The target was an ArsR family transcriptional regulator from Euryarchaeota.

Target sequence: MELKKLMENRLLGNPIRLAIMLYLLTRRRVLFKDLQNVLEITPGNLDSHLKSLEEYNYIKRGKILADRPRTAIEITENGVQELVRYMEMLKETLGMSTKI

Starting antibody Fv, numbered sequentially along each chain: VH: QVQLQQSGPGLVKPSQTLSLTCTVAGGSISDIDYDWSWIRQPAGKGLEWIGRIHLDGSTKYNPSLKSRVTISVDTSKNQFSLRLSSVTAEDTAVYYCARLNIRHYRPGPSFDVWGKGTTVTVSS VL: AIRMTQSPSSLSASVGDRVTITCQASQDIFGLLNWYQQKPGKAPKLLIYVASRLQTGVPSRFSGSGFGTDFTFTISSLQPEDIATYYCQQSLEYLATFGQGTKLEIK

Predicted complex (target, then binder):
């Protein structure tokens, strides 16, 4: 297994961005405040990580008008595929590949 | 308690357009927790997802049907609709509308509310 | 597209029996699997989401487990009202795909 390939993903190699993406894999659409509460980080820190993820089209952001304006964060199809690919590389490193 | 009320004709001639409507009762189609979907089932067969629409109008369709499918939302009527063009006998099925629960307060998207279904027969 | 394969296609069991149905995904879907019950002439009803969590109002005799590609649905003590066809469905991709169904009959 080539550890160099795993290290080349600097976007998902960041623990906060990886945590964001893992949370979104199961809860596809969340509010900014919910992510902030779960991660226990500052709004500025969270916003910086979301901008990085959005730049690579791993997530998208939009305003949602429910009872008041809110920002929703949603994982994209590309984000799901890239996270799955990264998880497969982790499994291969550990000898746990889903293919035999 | 949310209910999905389906309407539309049960008989459609080949080559015509199938048009179905689903009305959300006891809730709002604009609720950020949900997306709105159509799923069909030929008699005695399994379930086939047709597509979904979000309150902002964005859609995703099953690639096998994409060229013939339009799903739309009318927030003023609390409704979403399916149009399937150029139908053949292979489109004969029970058509369901369903609510997709996608919100952050629980993990995992799932179809948690279903309409009762509309039997659609494509026949001369 | 992620293919979902259920086993068995049909089964018969007696009231009180433990019933097990399996579902296999063509790729890793982690825990993003739902189970639905469809009684004759009725719409499907969500029983289990995220492999193992019961939907509100679902009796505790129903359970699910699994992670990755292999999933199990269990009825701990079969009741007469459980006559139905059962479907698994993956929720990893936008393109929802269902298993072919398992028809459950009571002897």
């Amino acid at each position: 297994m080539e550890l160099k390939k795993l290290m080349e993903n600097r976007l998902l190699g960041n623990p906060i961005r990886l945590a964001i993406m893992l949370y979104l894999l199961t809860r596809r659409r969340v509010l900014f405040k919910d992510l902030q509460n779960v991660l226990e980080i500052t709004p500025g820190n969270l916003d910086s990580h979301l901008k990085s993820l959005e730049e690579y089209n791993y997530i998208k952001r939009g305003k949602i008008l429910a009872d008041r304006p809110r920002t929703a964060i949603e994982i994209t199809e590309n984000g799901v595929q890239e996270l799955v690919r990264y998880m497969e590389m982790l499994k291969e490193t550990l000898g746990m590949s889903t293919k035999i | 308690q949310v209910q999905l009320q389906q309407s539309g004709p049960g008989l459609v001639k080949p080559s015509q357009t199938l048009s179905l409507t689903c009305t959300v009762a006891g809730g709002s189609i604009s609720d950020i927790d949900y997306d709105w979907s159509w799923i069909r089932q030929p008699a005695g067969k399994g379930l086939e997802w047709i597509g979904r629409i979000h309150l902002d109008g964005s859609t995703k369709y099953n690639p096998s049907l994409k060229s013939r499918v339009t799903i739309s939302v009318d927030t003023s009527k609390n409704q979403f609709s399916l149009r399937l063009s150029s139908v053949t006998a292979e489109d004969t099925a029970v058509y369901y509308c369903a609510r997709l629960n996608i919100r952050h307060y629980r993990p995992g998207p799932s179809f948690d509310v279903w309409g009762k279904g509309t039997t659609v027969t494509v026949s001369s | 597209a992620i293919r979902m394969t259920q086993s068995p296609s049909s089964l018969s069991a007696s009231v009180g029996d433990r019933v097990t149905i399996t579902c296999q995904a063509s790729q890793d879907i982690f825990g993003l699997l739902n189970w639905y019950q469809q009684k004759p002439g009725k719409a499907p009803k969500l029983l289990i989401y995220v492999a193992s969590r019961l939907q509100t109002g679902v009796p505790s005799r129903f359970s699910g487990s699994g992670f990755g590609t292999d999933f199990t649905f269990t009825i701990s003590s079969l009741q007469p009202e459980d006559i139905a066809t059962y479907y698994c469905q993956q929720s990893l991709e936008y393109l929802a795909t269902f298993g072919q169904g398992t028809k459950l009959e009571i002897k």

All structures were computed, and every statement about binding rests on a prediction of the interface, not on a measurement.

Round 1 put asparagine in place of VH Arg103 and phenylalanine in place of VL Leu32. The design ranked better, and both mutations were kept. The leucine had rested on target Thr26, whereas the larger ring also reached Leu25. The arginine had only grazed target Arg29, and asparagine made no lasting contact. Wider packing or less like-charge repulsion may have helped.

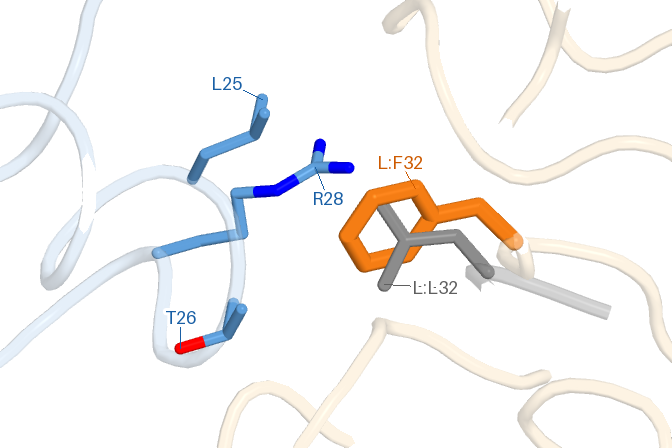
Phenylalanine (orange) in place of VL Leu32 (gray), with target Leu25, Thr26 and Arg28 in blue. Dashes in these pictures mark polar contacts in a single prediction; a bond that most other predictions lack is treated as absent in the text.

Round 2 introduced leucine in place of both VH Asp33 and VH Tyr34, and arginine in place of VL Ser91. It ranked far worse than the best design so far and could not be placed reliably on the target. The serine backbone had hydrogen-bonded to target Arg28, where another arginine might be repelled.

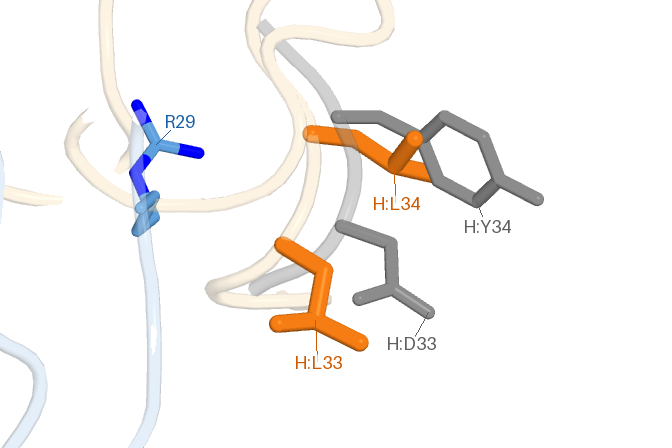
Leucines in place of VH Asp33 and Tyr34, overlaid on the earlier pose, with target Arg29.

In round 3, asparagine in place of VH Asp33, histidine in place of VH Tyr105 and isoleucine in place of VL Phe32 were predicted to weaken binding greatly. No dependable pose emerged. Of the replaced residues, only the phenylalanine had made steady contacts, with target Leu25 and Thr26, although the others might have supported loop shape.

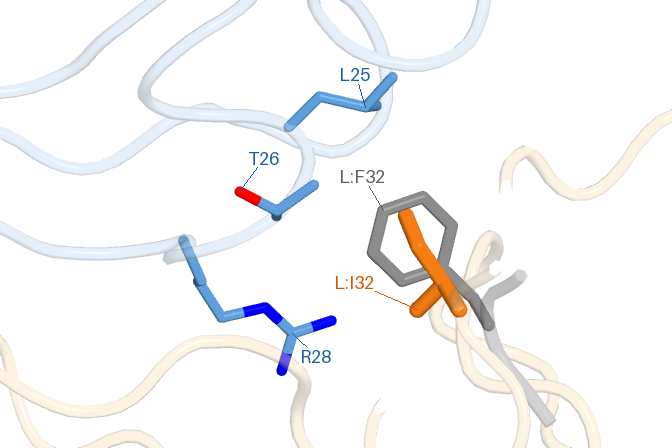
Isoleucine in place of VL Phe32, with target Leu25, Thr26 and Arg28.

Round 4 combined arginine in place of VH Tyr34, asparagine in place of VH Ser58 and tyrosine in place of VL Phe30, and the modelled interface deteriorated. The new tyrosine traded packing on target Val84 for Met87 and hydrogen-bonded to Glu88, while the asparagine bonded to target Lys60. These gains may have been outweighed by a positive charge near target Arg29, or by VL Leu92 leaving target Val80.

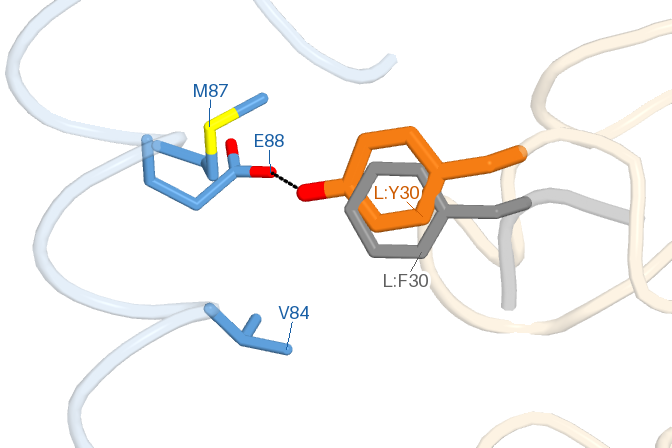
Tyrosine in place of VL Phe30, with target Val84, Met87 and Glu88.

Serine in place of VL Phe32, the sole mutation of round 5, ranked worse. Packing on target Leu25 and Thr26 disappeared at this position, and VL Leu92 came away from target Val84. This suggested that the site needed more nonpolar bulk than serine could supply.

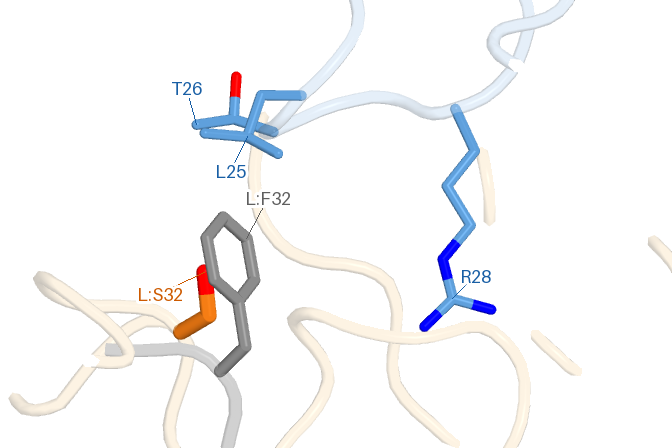
Serine in place of VL Phe32, with target Leu25, Thr26 and Arg28.

Round 6 tried aspartate in place of VH Tyr34, proline in place of VL Phe30 and lysine in place of VL Tyr94. Predicted binding weakened sharply, and the binder's placement became uncertain. The two VL rings had lain against target Val84 and Glu77, respectively. Their loss was a plausible cause, as was proline's constraint on the backbone.

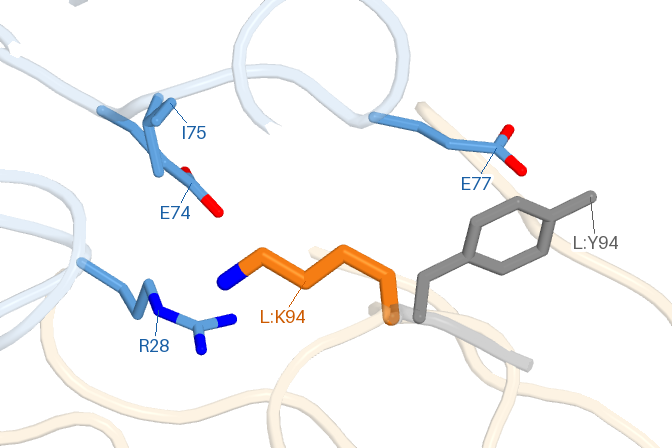
Lysine in place of VL Tyr94, overlaid on the earlier pose, with target Arg28, Glu74, Ile75 and Glu77.

With phenylalanine in place of VH His54 in round 7, the modelled interface improved, and the mutation was carried forward. Histidine had packed against and hydrogen-bonded to target Arg29, whereas phenylalanine leaned on target Glu74. Nearby, VH Leu55 gained packing on target Arg29, and VH Asp56 formed a salt bridge with target Lys60. The nonpolar ring apparently seated CDR-H2 better, despite costing a hydrogen bond.

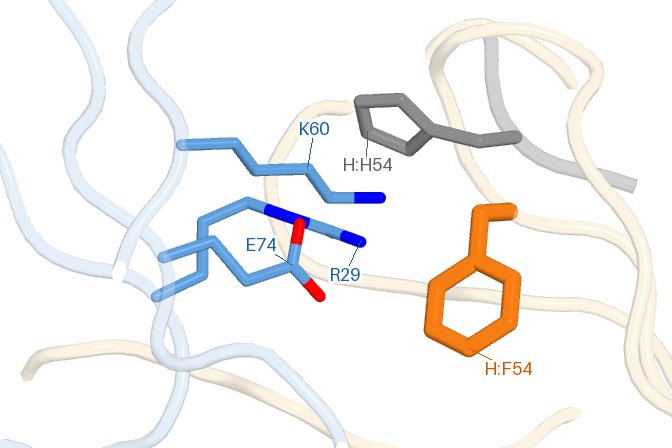
Phenylalanine in place of VH His54, with target Arg29, Lys60 and Glu74.

Round 8, with arginine in place of VH Asp56 and alanine in place of VL Asp28, ranked far worse. The aspartates had formed salt bridges with target Lys60 and Lys91, respectively, and neither replacement made a firm contact. Relieving the repulsion between VL Asp28 and target Glu88 did not appear to compensate.

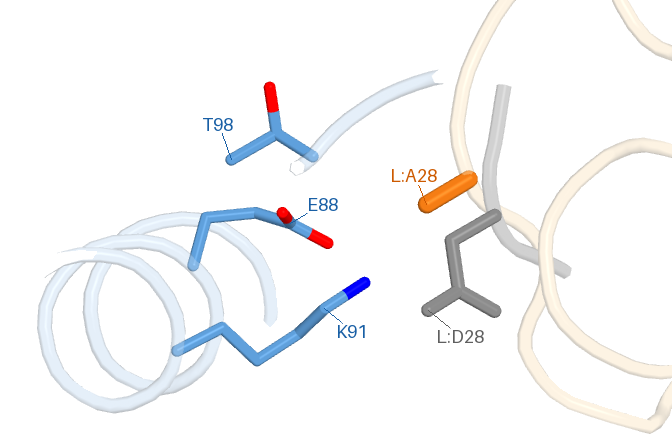
Alanine in place of VL Asp28, with target Glu88, Lys91 and Thr98.

Round 9 put lysine in place of VH Tyr34, isoleucine in place of VH Leu55 and leucine in place of VL Phe30. The modelled interface deteriorated markedly. Although the lysine backbone bonded to target Arg29, isoleucine gave up the packing on target Arg29 and Ile64, and VL Leu30 held target Met87 but not Val84. The VH Asp56 salt bridge was also lost.

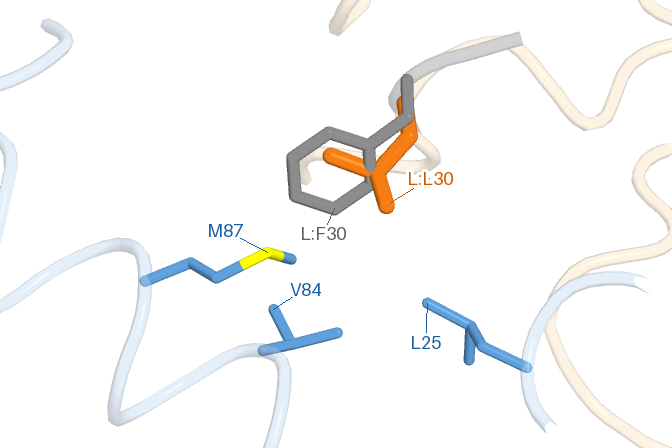
Leucine in place of VL Phe30, with target Leu25, Val84 and Met87.

In round 10, tyrosine in place of VH Phe54, asparagine in place of VL Ser91 and tyrosine in place of VL Leu92 were predicted to weaken binding substantially. The binder shifted, and both VL positions lost their backbone hydrogen bonds to target Arg28. VL Tyr92 lay on target Gln81 instead of Val80 and Val84, perhaps being too large for that patch, while VH Tyr54 only skimmed the target.

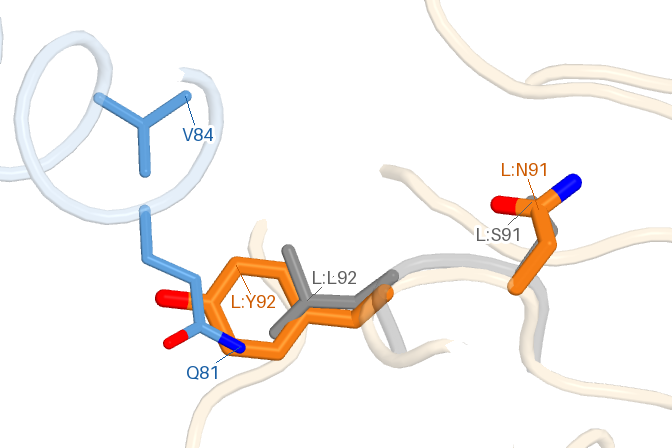
Tyrosine in place of VL Leu92 and asparagine in place of VL Ser91, with target Gln81 and Val84 and the old binder overlaid on the new pose.

Methionine in place of VH Ile32 and lysine in place of VH Gly108 left the ranking essentially unchanged in round 11, and neither was kept. Their backbone hydrogen bonds, to target Arg29 and Thr26 respectively, survived the change of side chain. Added packing on target Val30 and Thr26 brought no evident benefit, possibly because VH Arg52 lost its salt bridge with target Glu74.

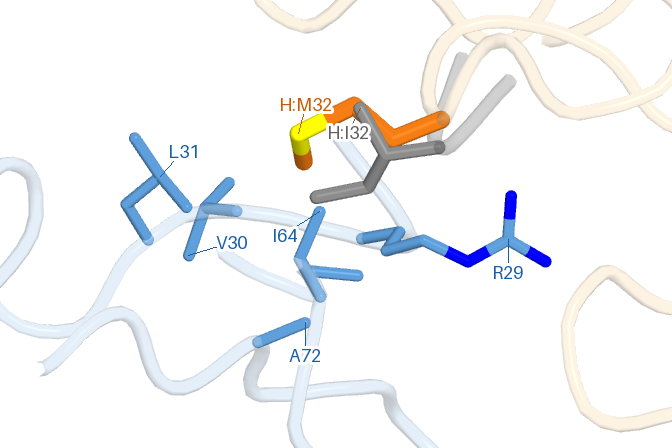
Methionine in place of VH Ile32, with target Arg29, Val30, Leu31, Ile64 and Ala72.

Round 12 brought asparagine in place of VH Lys60, glycine in place of VH His104 and methionine in place of VL Phe32. It ranked better and became the best design so far. Asparagine exchanged a salt bridge with target Glu77 for a hydrogen bond. Glycine gave up contacts with target Val30 and Asp34 but bonded to Arg27 through its backbone, and methionine preserved the packing on target Leu25 and Thr26. The VH Tyr34 backbone also gained a bond to target Arg29. No single mutation could be credited.

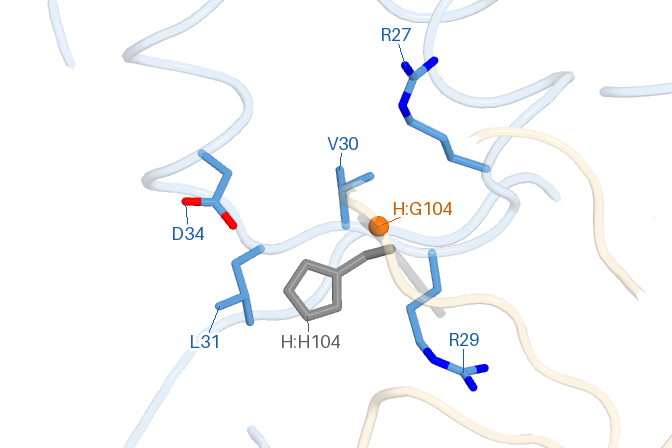
Glycine in place of VH His104, with target Arg27, Arg29, Val30, Leu31 and Asp34.

Round 13 tested isoleucine in place of both VH Tyr34 and VH Leu100, with glutamate in place of VH Asp56, and ranked far worse. The backbone bond from VH position 34 to target Arg29 vanished, as did the bond from VH Asn60 to target Glu77. The other two mutated positions lost only glancing contacts.

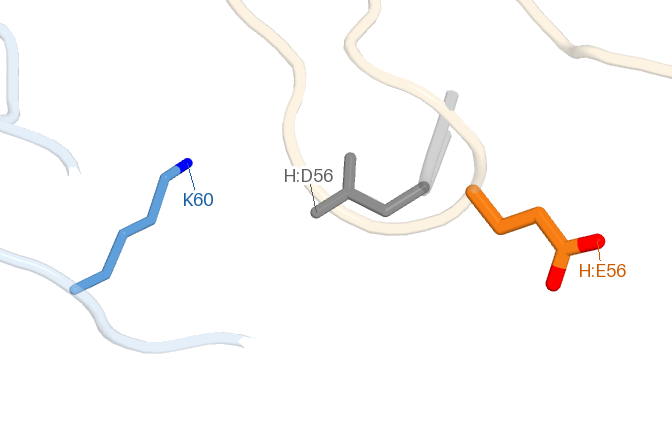
Glutamate in place of VH Asp56, with target Lys60.

In round 14, glutamate in place of VH Gly104 made little difference to predicted binding and was not retained. The backbone bond to target Arg27 persisted. New packing on target Val30 and Asp34 may have been offset by repulsion from that aspartate.

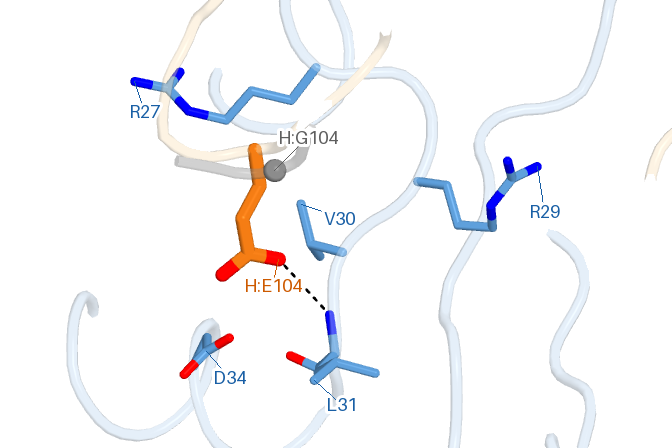
Glutamate in place of VH Gly104, with target Arg27, Arg29, Val30, Leu31 and Asp34.

Round 15 used methionine in place of VL Phe30, histidine in place of VL Ser91 and aspartate in place of VL Tyr94. The modelled interface deteriorated severely, leaving no trustworthy pose. The tyrosine had packed on target Arg28 and Glu77 and hydrogen-bonded to Glu74 and the Ile75 backbone. A short, acidic side chain probably suited those glutamates poorly, though its effect was not isolated.

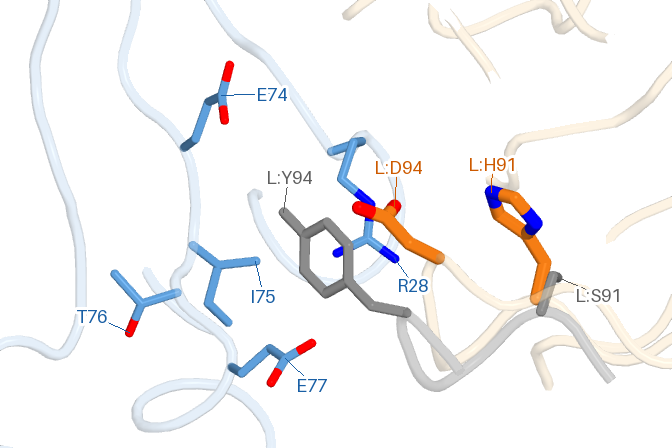
Aspartate in place of VL Tyr94 and histidine in place of VL Ser91, with target Arg28, Glu74, Ile75, Thr76 and Glu77.

In round 16, tyrosine in place of VH Asp56, lysine in place of VH Gly104 and methionine in place of VH Pro107 were predicted to strengthen binding, and all were kept. The aspartate had by then merely brushed target Lys60, whereas tyrosine covered target Gly62, Ile64, Ala72 and Glu74 and hydrogen-bonded to that glutamate. Lysine retained the backbone bond to target Arg27 and added a salt bridge with Asp34. Methionine packed on target Arg27, where proline had met Thr26. Broader packing and complementary charge may both have contributed.

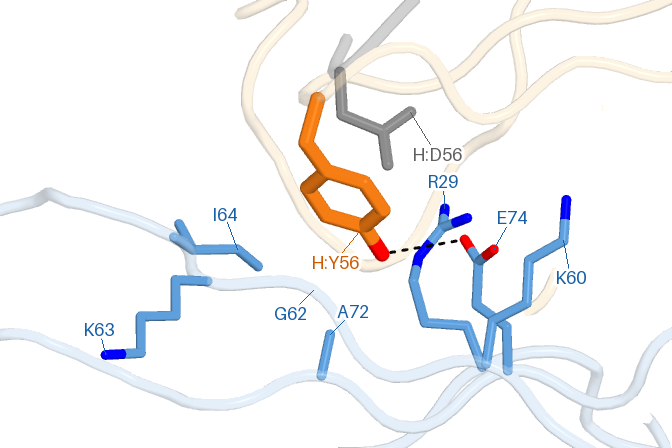
Tyrosine in place of VH Asp56, with target residues including Gly62, Ile64, Ala72 and Glu74.

Glutamate in place of VH Ser58 ranked about the same in round 17 and was not adopted. Packing on target Lys60 replaced the serine's hydrogen bond to target Glu74, and VH Tyr56 lost part of its hold. The contacts did not clearly explain why this cost so little.

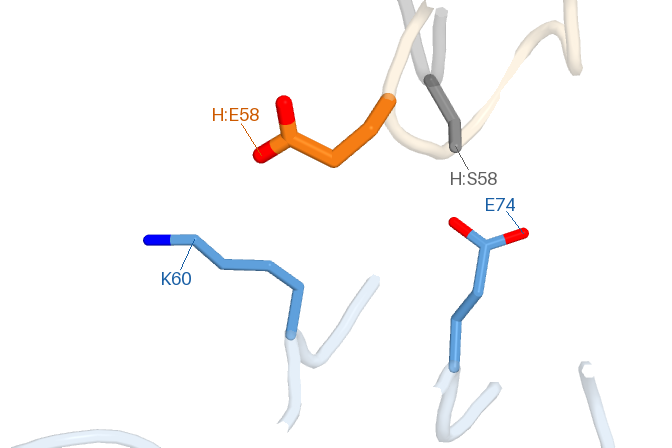
Glutamate in place of VH Ser58, with target Lys60 and Glu74.

The overall best design came from round 16 and also carried changes from rounds 1, 7 and 12. It ranked far better than the start, and its interface was predicted with confidence.

Final sequence: VH: QVQLQQSGPGLVKPSQTLSLTCTVAGGSISDIDYDWSWIRQPAGKGLEWIGRIFLYGSTNYNPSLKSRVTISVDTSKNQFSLRLSSVTAEDTAVYYCARLNINKYRMGPSFDVWGKGTTVTVSS VL: AIRMTQSPSSLSASVGDRVTITCQASQDIFGMLNWYQQKPGKAPKLLIYVASRLQTGVPSRFSGSGFGTDFTFTISSLQPEDIATYYCQQSLEYLATFGQGTKLEIK

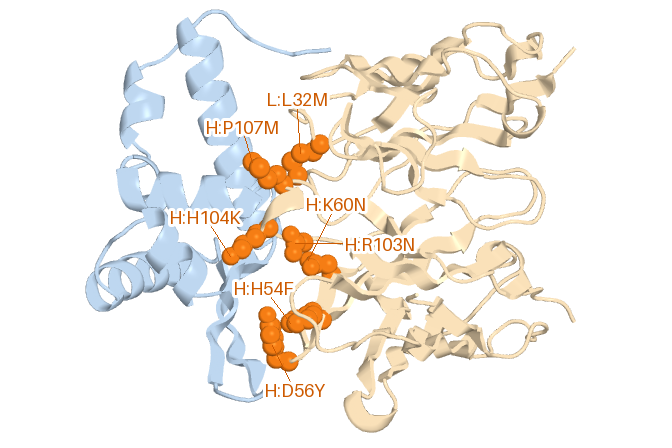
The final complex, with the target pale blue, the binder pale orange and side chains that differ from the start as orange spheres.

The predictions favored a binder that held target Thr26 to Arg29 through its own backbone, at VH positions 32, 34, 104 and 108 and VL positions 91 and 93. They favored opposite charges around this core, with VH Asp35, Arg52 and Lys104 facing target Arg29, Glu74 and Asp34, and VL Asp28 facing target Lys91. Rings at VH positions 54 and 56 suited the target surface around Ile64. Sizeable nonpolar side chains at VL positions 30, 32 and 92 covered target Leu25, Thr26, Val84 and Met87, with phenylalanine or methionine serving at position 32, while VL Tyr94 lay along target Ile75 to Glu77.

The predictions disfavored serine at VL position 32 and the joint removal of aspartates paired with target lysines. Every design that replaced VH Tyr34, VL Phe30, VL Ser91, VL Leu92 or VL Tyr94 also ranked worse, which argued for keeping them, although none was changed alone.